A glycine, with no side chain to offer, sits in the middle of this helical site, among hydrophobic residues and lysines. The target is a DUF86 domain-containing protein from Gammaproteobacteria, and the binder is a 67-residue minibinder.

Target: MDRFGDNYQESILEHVKQCLEELEELQAISTSRTWTRLEYRAAERLLHILIEAAIGYAKQRVKKTAVAIPSDAYQAFEKLVDLNILNAQELVTWKKIIGLRNVLVHDYLNLNRELIKSIIDKQDYKVIADFFAKA

Starting binder: SKAAAFRRALRGRDSRSPKQILYAVLMFLWVVDPETEEEAEAEAEAEELLDQLLRADPDFDFDDDDQ

This is the structural model for those sequences.
């Protein structure tokens, strides 16, 4: 069956929607009180899941328009700019998001709460929502 | 200044891992809001360094937990 990628995209989009709703809930909590340890870990995990989903989605978009699958996240997003799906300014933001993913994969740094809280408080995760909505 | 602190964090040790450097860059770019011309110049330098780090480590996610 050659519709395998379409089923994958629908499953990813539903999961992304759930992650975004939970991140919005955590952001709302942050305005009224300090997060518990578990809530902080949830925010970190949800961001990681969301970013990985965005990278996978980007690689799939490039695969549908090119002969080769991008070997890494940065290459995938560069190709989206080449294809006029993203602009150069959006790529600057995605470089920061990919950098964040690279830091999150290695737990040895006990990711700084200040960084995670800043991302959630500034609602920077909404860039990822916009990517899924208009791509 | 915040720009000087950022540059000190990068120049303190030649043995810093790429991930430690990346973390310092992200802290500056994401958390610090530049207020001076010096800080805006440091922001541009940090963005260029981020680009270099992402190009240099394309497959960083191959840490298998059980290998």

Every structure and binding outcome here is a computed prediction, not a laboratory measurement. Each candidate is compared with the parent, the best design so far, and its substitutions are dropped unless it becomes the new parent. Residues spelled out in full belong to the binder, and those with three-letter names to the target.

## Candidate 1

Q: Leucine 26, in binder helix 2, rests on Lys96, Gly99 and Val103. Arginine 55, in helix 3, hydrogen-bonds to Tyr74 and pairs with Glu78. What is your verdict on leucine 26 to glutamine with arginine 55 to asparagine: help, hindrance or neither?

A: A large predicted hindrance, leaving no reliable bound structure. Burying a polar amide and losing a salt bridge could both contribute.

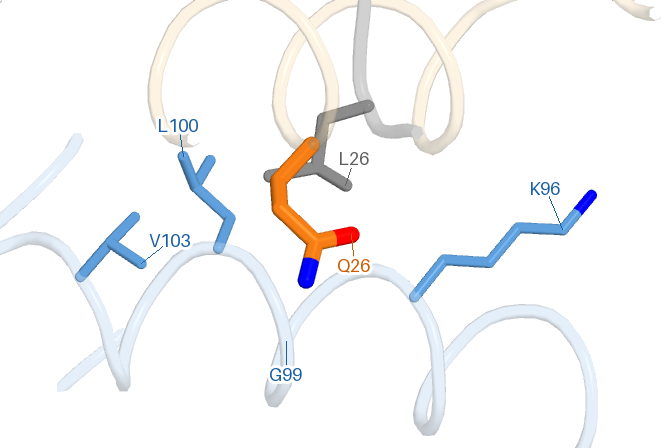
Leucine 26 to glutamine, old side chain gray and new orange, with the target's Lys96, Gly99 and Val103 in blue. Here and below, any dashes link polar atoms that lie close in one sampled model; the text follows the consensus of the predictions, so the two can differ.

## Candidate 2

Q: Leucine 22, in helix 2, touches Gly99 and Val103, while loop aspartate 61 pairs with Arg101. Does leucine 22 to methionine with aspartate 61 to asparagine make a stronger binder?

A: No, it is predicted to be much weaker, and its placement is uncertain. Methionine's flexibility or the lost charge may be responsible.

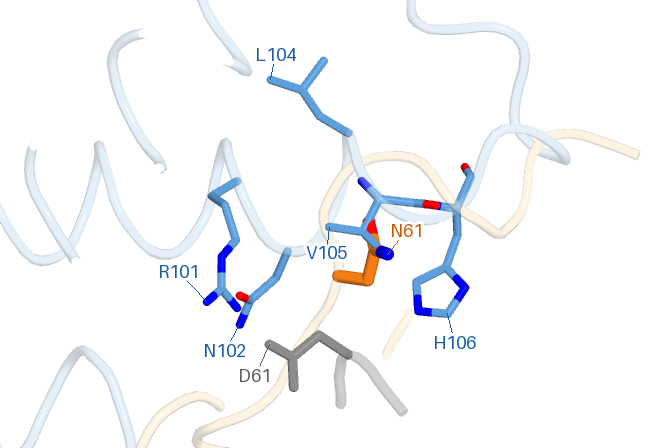
Aspartate 61 to asparagine near Arg101, with the variant laid onto the parent's pose.

## Candidate 3

Q: Loop aspartate 59 has no lasting target contact, whereas aspartate 61 has Arg101. Is aspartate 59 to phenylalanine with aspartate 61 to asparagine an improvement or a regression?

A: Neither; predicted binding is on par. Asparagine 61 settles against Asp72, and phenylalanine 59 finds no steady partner. The salt bridge seems dispensable, casting suspicion on the previous candidate's methionine.

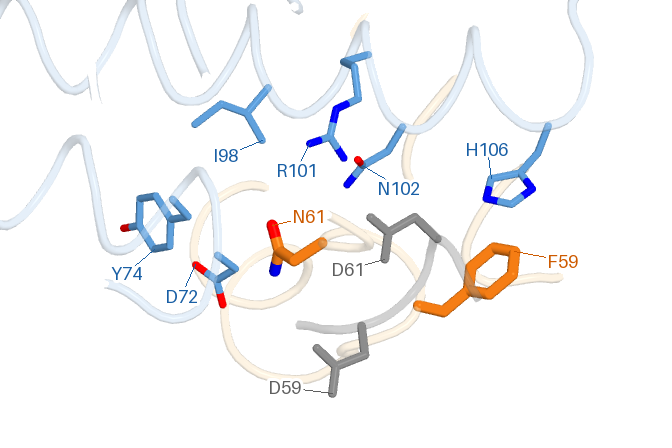
Aspartate 59 to phenylalanine and aspartate 61 to asparagine near Asp72 and Arg101, with the parent laid onto the new pose.

## Candidate 4

Q: Leucine 26 covers Gly99, and leucine 54, in helix 3, meets Tyr74, Lys95 and Ile98. Tell me plainly, does leucine 26 to asparagine with leucine 54 to phenylalanine help or harm?

A: It harms predicted binding. Phenylalanine keeps the same partners and asparagine hydrogen-bonds to the Gly99 and Leu100 backbone, but bonds to Asp124 and Tyr74 vanish elsewhere. The new bonds may not repay the cost of stripping water from an amide.

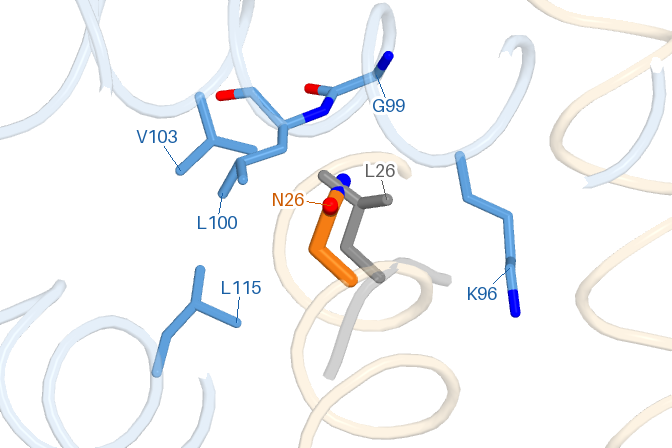
Leucine 26 to asparagine beside Gly99, Leu100 and Val103.

## Candidate 5

Q: Leucines 26 and 29, a helical turn apart, share Lys96. How would you judge changing both to phenylalanine: help, hindrance or neither?

A: A severe hindrance in the prediction, with no dependable complex. Rigid rings probably crowd the closely fitted helices.

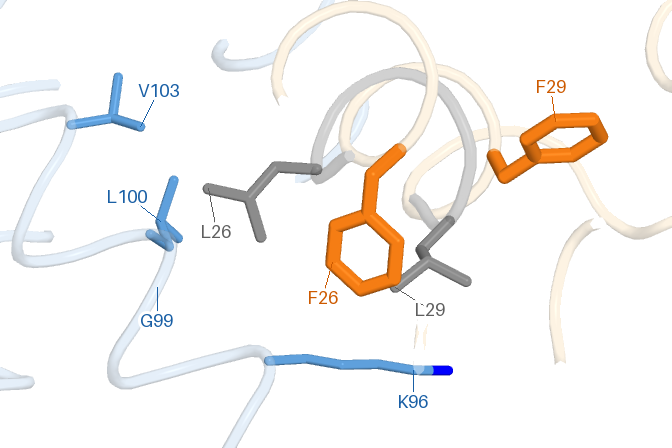
Leucines 26 and 29 to phenylalanine near Lys96 and Gly99.

## Candidate 6

Q: Leucine 26 lies over Gly99 and leucine 54 against Ile98. Is binding stronger after leucine 26 to tryptophan and leucine 54 to threonine?

A: No, it is computed to be far weaker, with no settled arrangement. Tryptophan may be too bulky, or threonine too short and polar.

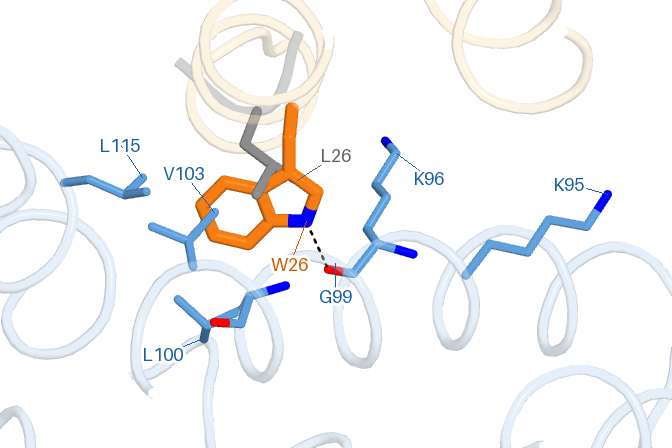
Leucine 26 to tryptophan among Lys96, Gly99 and Val103.

## Candidate 7

Q: Leucine 50, in helix 3, leans on Lys95 and Lys96, while loop aspartate 63 has no regular partner. Is leucine 50 to glutamine with aspartate 63 to asparagine an improvement or a regression?

A: A predicted regression, without a trustworthy pose. Lysine has a long hydrocarbon stem, which plausibly prefers leucine to a polar neighbor.

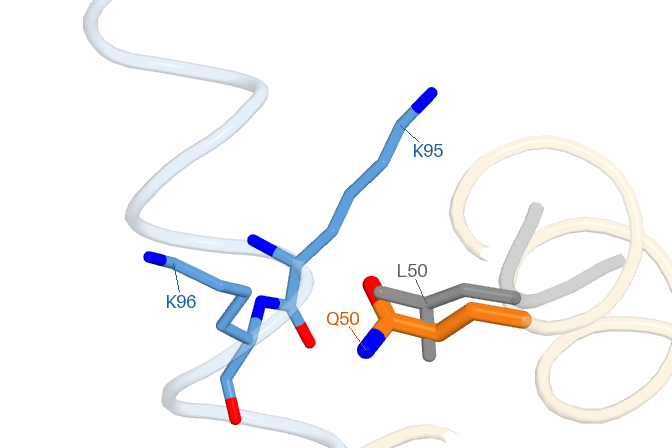
Leucine 50 to glutamine beside Lys95 and Lys96.

## Candidate 8

Q: Leucine 22 meets Gly99 and Val103, and loop phenylalanine 60 meets Asn102. Does leucine 22 to phenylalanine with phenylalanine 60 to proline help or harm?

A: Neither, really, as modelled. The new ring at 22 only grazes Gly99, Asn102 and Val103. Proline still reaches Asn102, suggesting that position 60 need not be aromatic.

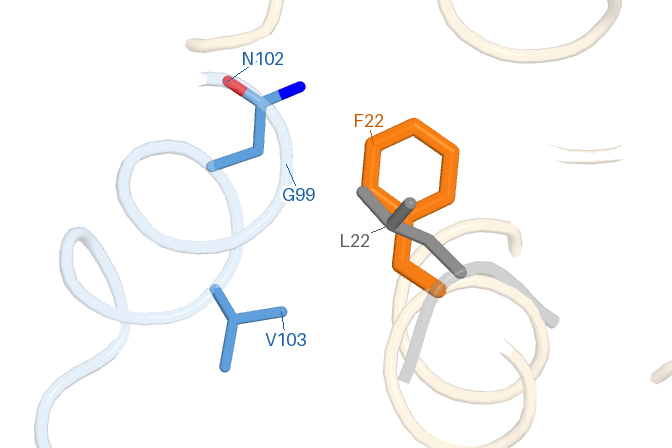
Leucine 22 to phenylalanine near Gly99, Asn102 and Val103.

## Candidate 9

Q: Lysine 19, in helix 2, hydrogen-bonds to His106, and leucine 22 sits on Gly99 and Val103. Your verdict on lysine 19 to phenylalanine with leucine 22 to histidine?

A: A hindrance to predicted binding. Phenylalanine touches Val103, His106 and Asp107, and histidine keeps leucine's partners. The lost hydrogen bond or added polarity at 22 may outweigh the extra contact.

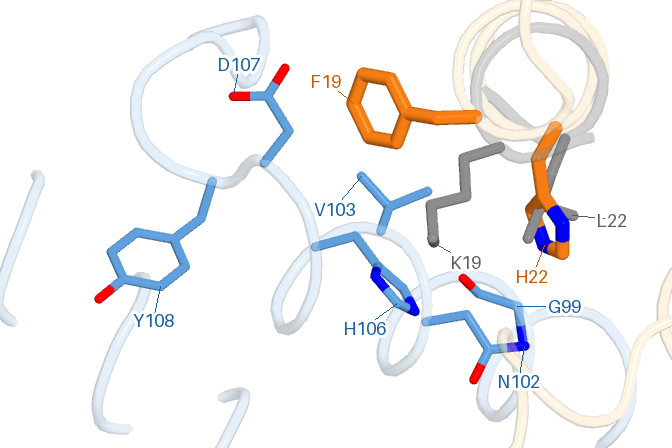
Lysine 19 to phenylalanine and leucine 22 to histidine near Val103 and His106.

## Candidate 10

Q: Tryptophan 30, in helix 2, nestles among Lys96, Ile97, Leu100, Leu115 and Ile119 and hydrogen-bonds to Asp124. Phenylalanine 60 touches Asn102. Does tryptophan 30 to phenylalanine with phenylalanine 60 to methionine bind more strongly?

A: Yes, it is predicted stronger and becomes the parent. Phenylalanine 30 gives up Ile97 and the Asp124 bond, but the binder's backbone gains hydrogen bonds to Ser118 and Lys122. The smaller ring may seat the helix better, though methionine, still on Asn102, could also contribute.

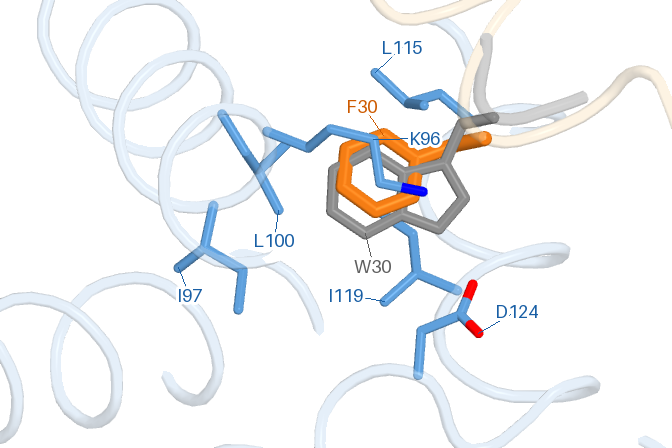
Tryptophan 30 to phenylalanine among Leu115, Ile119 and Asp124.

## Candidate 11

Q: Leucines 29 and 50 both press on Lys96, the latter also on Lys95. Is leucine 29 to tyrosine with leucine 50 to valine an improvement or a regression?

A: A steep computed regression, with no convincing placement. A larger ring and a shorter branch probably fit poorly around the lysine stems.

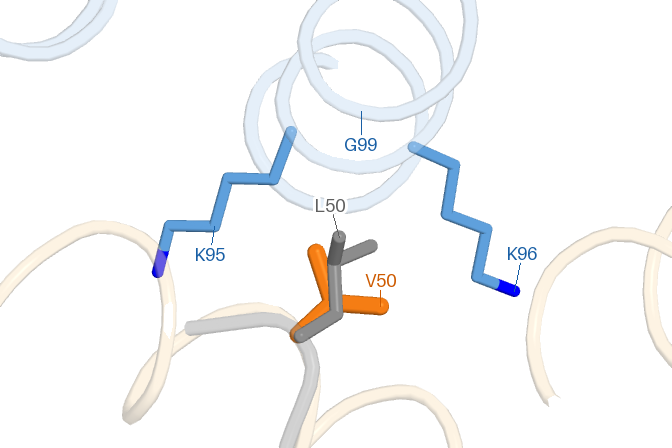
Leucine 50 to valine near Lys95, Lys96 and Gly99.

## Candidate 12

Q: Lysine 19 now only brushes His106 and Tyr108, and methionine 60 rests on Asn102. Does lysine 19 to arginine with methionine 60 to glycine help or harm?

A: It helps predicted binding, and both substitutions carry forward. Arginine merely skims His106, and glycine skims Asn102 and His106, so the contacts do not explain the gain.

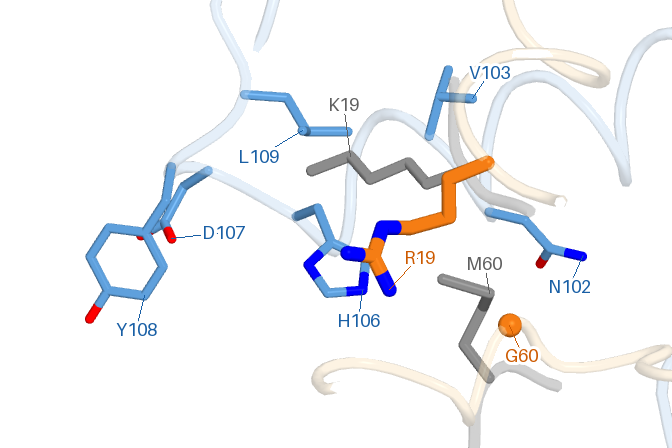
Lysine 19 to arginine and methionine 60 to glycine near Asn102 and His106.

## Candidate 13

Q: Valine 31, in helix 2, touches Glu114 and Leu115. Loop proline 58 touches Asp72, its backbone bonding to Arg101 and Asn102. Is valine 31 to aspartate with proline 58 to tyrosine a help, a hindrance or neither?

A: A major predicted hindrance, leaving the pose unresolved. Aspartate may repel Glu114, and losing proline may loosen the loop.

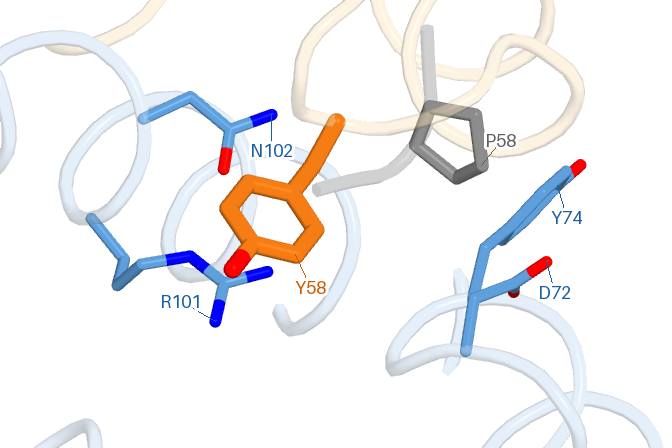
Proline 58 to tyrosine near Asp72 and Arg101, with the variant laid onto the parent's pose.

## Candidate 14

Q: Arginine 19 skims His106, and valine 31 meets Glu114 and Leu115. Does arginine 19 to asparagine with valine 31 to histidine give a stronger binder?

A: No, it is expected to bind about as well. Asparagine hydrogen-bonds to His106 and histidine to Ser118, but phenylalanine 30 loses its own backbone bond to Ser118. Gains and losses apparently cancel.

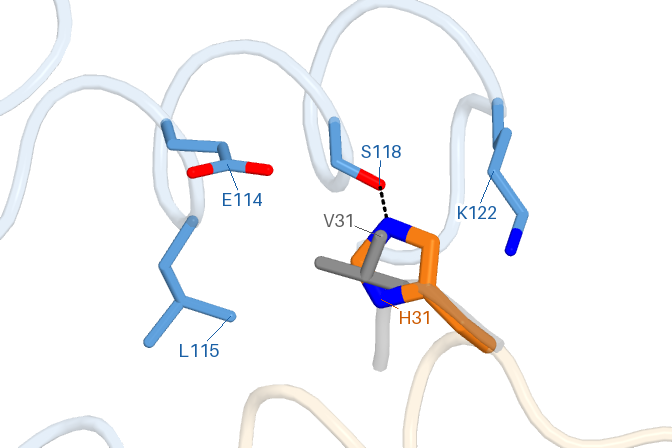
Valine 31 to histidine near Glu114, Leu115 and Ser118.

## Candidate 15

Q: Phenylalanine 30 occupies the pocket by Leu115 and Ile119, and leucine 50 lies along Lys95 and Lys96. Is phenylalanine 30 to tryptophan with leucine 50 to phenylalanine an improvement or a regression?

A: A large modelled regression. Tryptophan regains the Asp124 bond and phenylalanine 50 reaches Gly99, yet leucine 22 loses Gly99, leucine 29 loses Lys96, and aspartate 33 loses its Lys122 salt bridge. The combined bulk may displace helix 2.

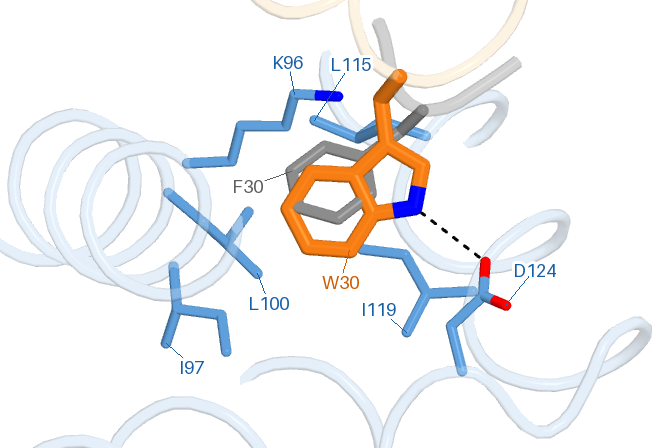
Phenylalanine 30 to tryptophan among Ile97, Ile119 and Asp124.

## Candidate 16

Q: Tyrosine 23, in helix 2, covers Asn112 and Leu115, and leucine 50 flanks Lys95 and Lys96. Plainly, does tyrosine 23 to valine with leucine 50 to tryptophan help or harm?

A: It greatly harms predicted binding, and no clear complex emerges. Valine may leave a gap, while tryptophan may crowd the lysines.

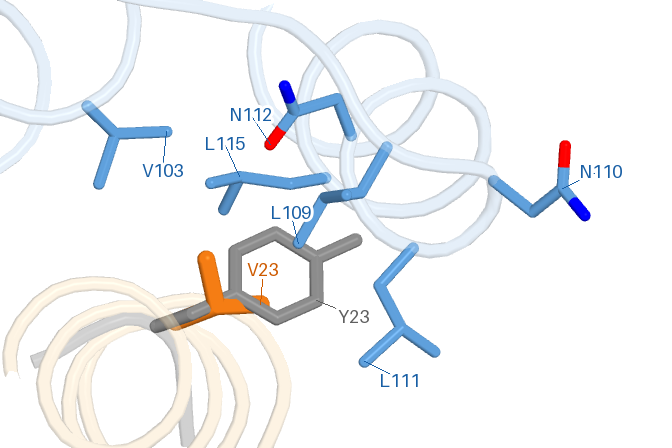
Tyrosine 23 to valine near Leu111, Asn112 and Leu115.

## Candidate 17

Q: Leucine 10, in helix 1, makes no persistent target contact. Aspartate 59 now touches Asp72, bonds to the Ala73 backbone and pairs with Arg101. Your verdict on leucine 10 to alanine with aspartate 59 to glutamate?

A: A predicted help, making this the parent. Glutamate keeps those interactions, although its charge lies near that of Asp72, and alanine has no steady partner. The contacts leave the gain unexplained.

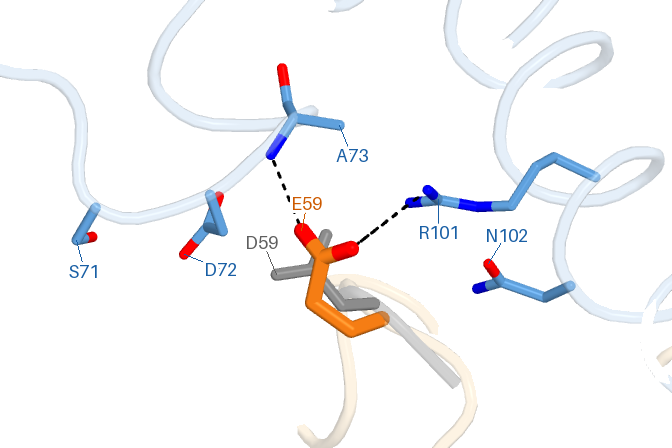
Aspartate 59 to glutamate near Asp72, Ala73 and Arg101.

## Candidate 18

Q: Phenylalanine 30 sits among Lys96, Leu115, Ile119 and Asp124, and leucine 54 meets Lys95 and Ile98. Is binding stronger with phenylalanine 30 to valine and leucine 54 to arginine?

A: No, far weaker by prediction, with no credible pose. Valine probably underfills the pocket, and arginine may repel Lys95.

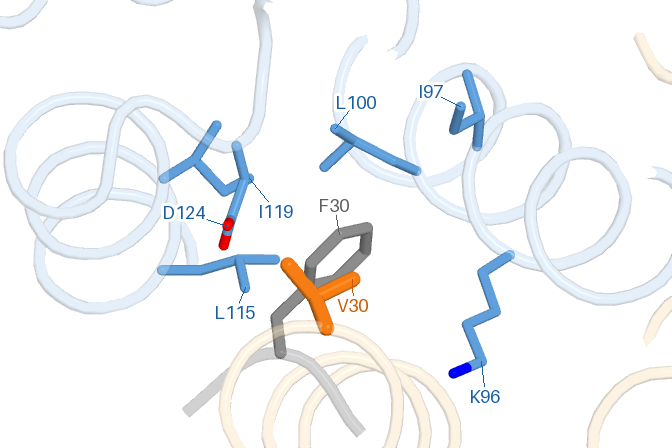
Phenylalanine 30 to valine among Lys96, Leu115 and Ile119.

## Candidate 19

Q: Leucine 29 touches Lys96, and arginine 55 engages Tyr74 and Glu78. Is leucine 29 to alanine with arginine 55 to phenylalanine an improvement or a regression?

A: A sharp predicted regression, and the binder cannot be placed reliably. Alanine's short reach and phenylalanine's inability to form a salt bridge are both plausible causes.

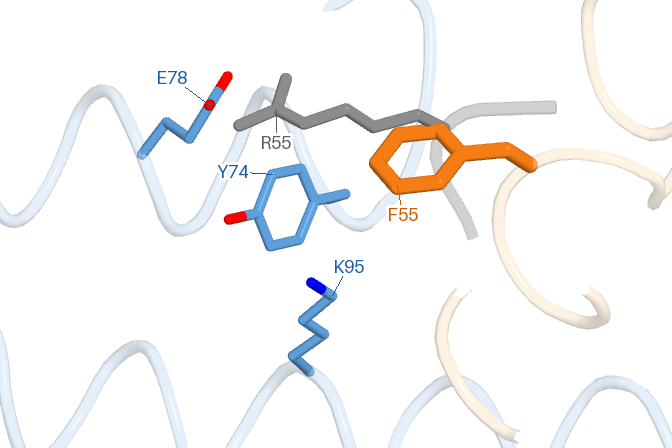
Arginine 55 to phenylalanine near Tyr74, Glu78 and Lys95.

## What the target wants

Candidate 17 is the best overall, with far better predicted binding than the start. It carries leucine 10 to alanine, lysine 19 to arginine, tryptophan 30 to phenylalanine, aspartate 59 to glutamate and phenylalanine 60 to glycine.

Final binder: SKAAAFRRAARGRDSRSPRQILYAVLMFLFVVDPETEEEAEAEAEAEELLDQLLRADPEGDFDDDDQ

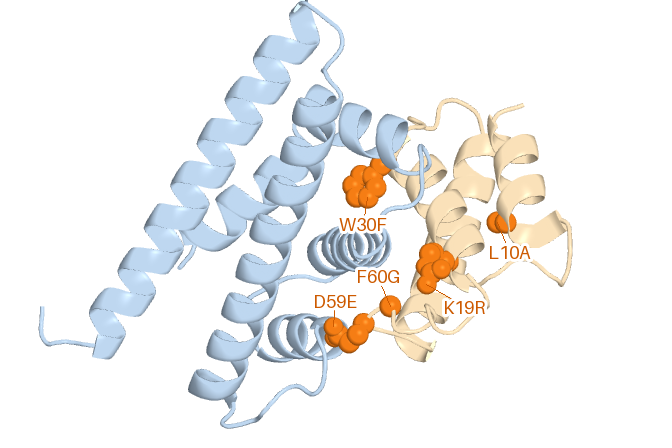
The final complex, target pale blue and binder pale orange, with side chains that differ from the start as orange spheres.

The predictions favor a closely fitted hydrophobic face on helices 2 and 3: leucine 26 over Gly99, leucines 29, 50 and 54 around the stems of Lys95 and Lys96, tyrosine 23 against Leu115, and phenylalanine 30 in the pocket by Ile119. Around it they retain complementary charges, with aspartate 33 facing Lys122, aspartate 51 facing Lys95, arginine 55 facing Glu78 and glutamate 59 facing Arg101. Position 22 accepts leucine or phenylalanine, 19 takes several polar residues, and 60 needs no side chain.

Because substitutions come in pairs, each preference is an inference. Still, the predictions argue against polar or aromatic replacements for the central leucines, shrinking the core side chains, and placing an acid at 31 or a base at 54. They also show that an extra hydrogen bond or contact need not make a better design.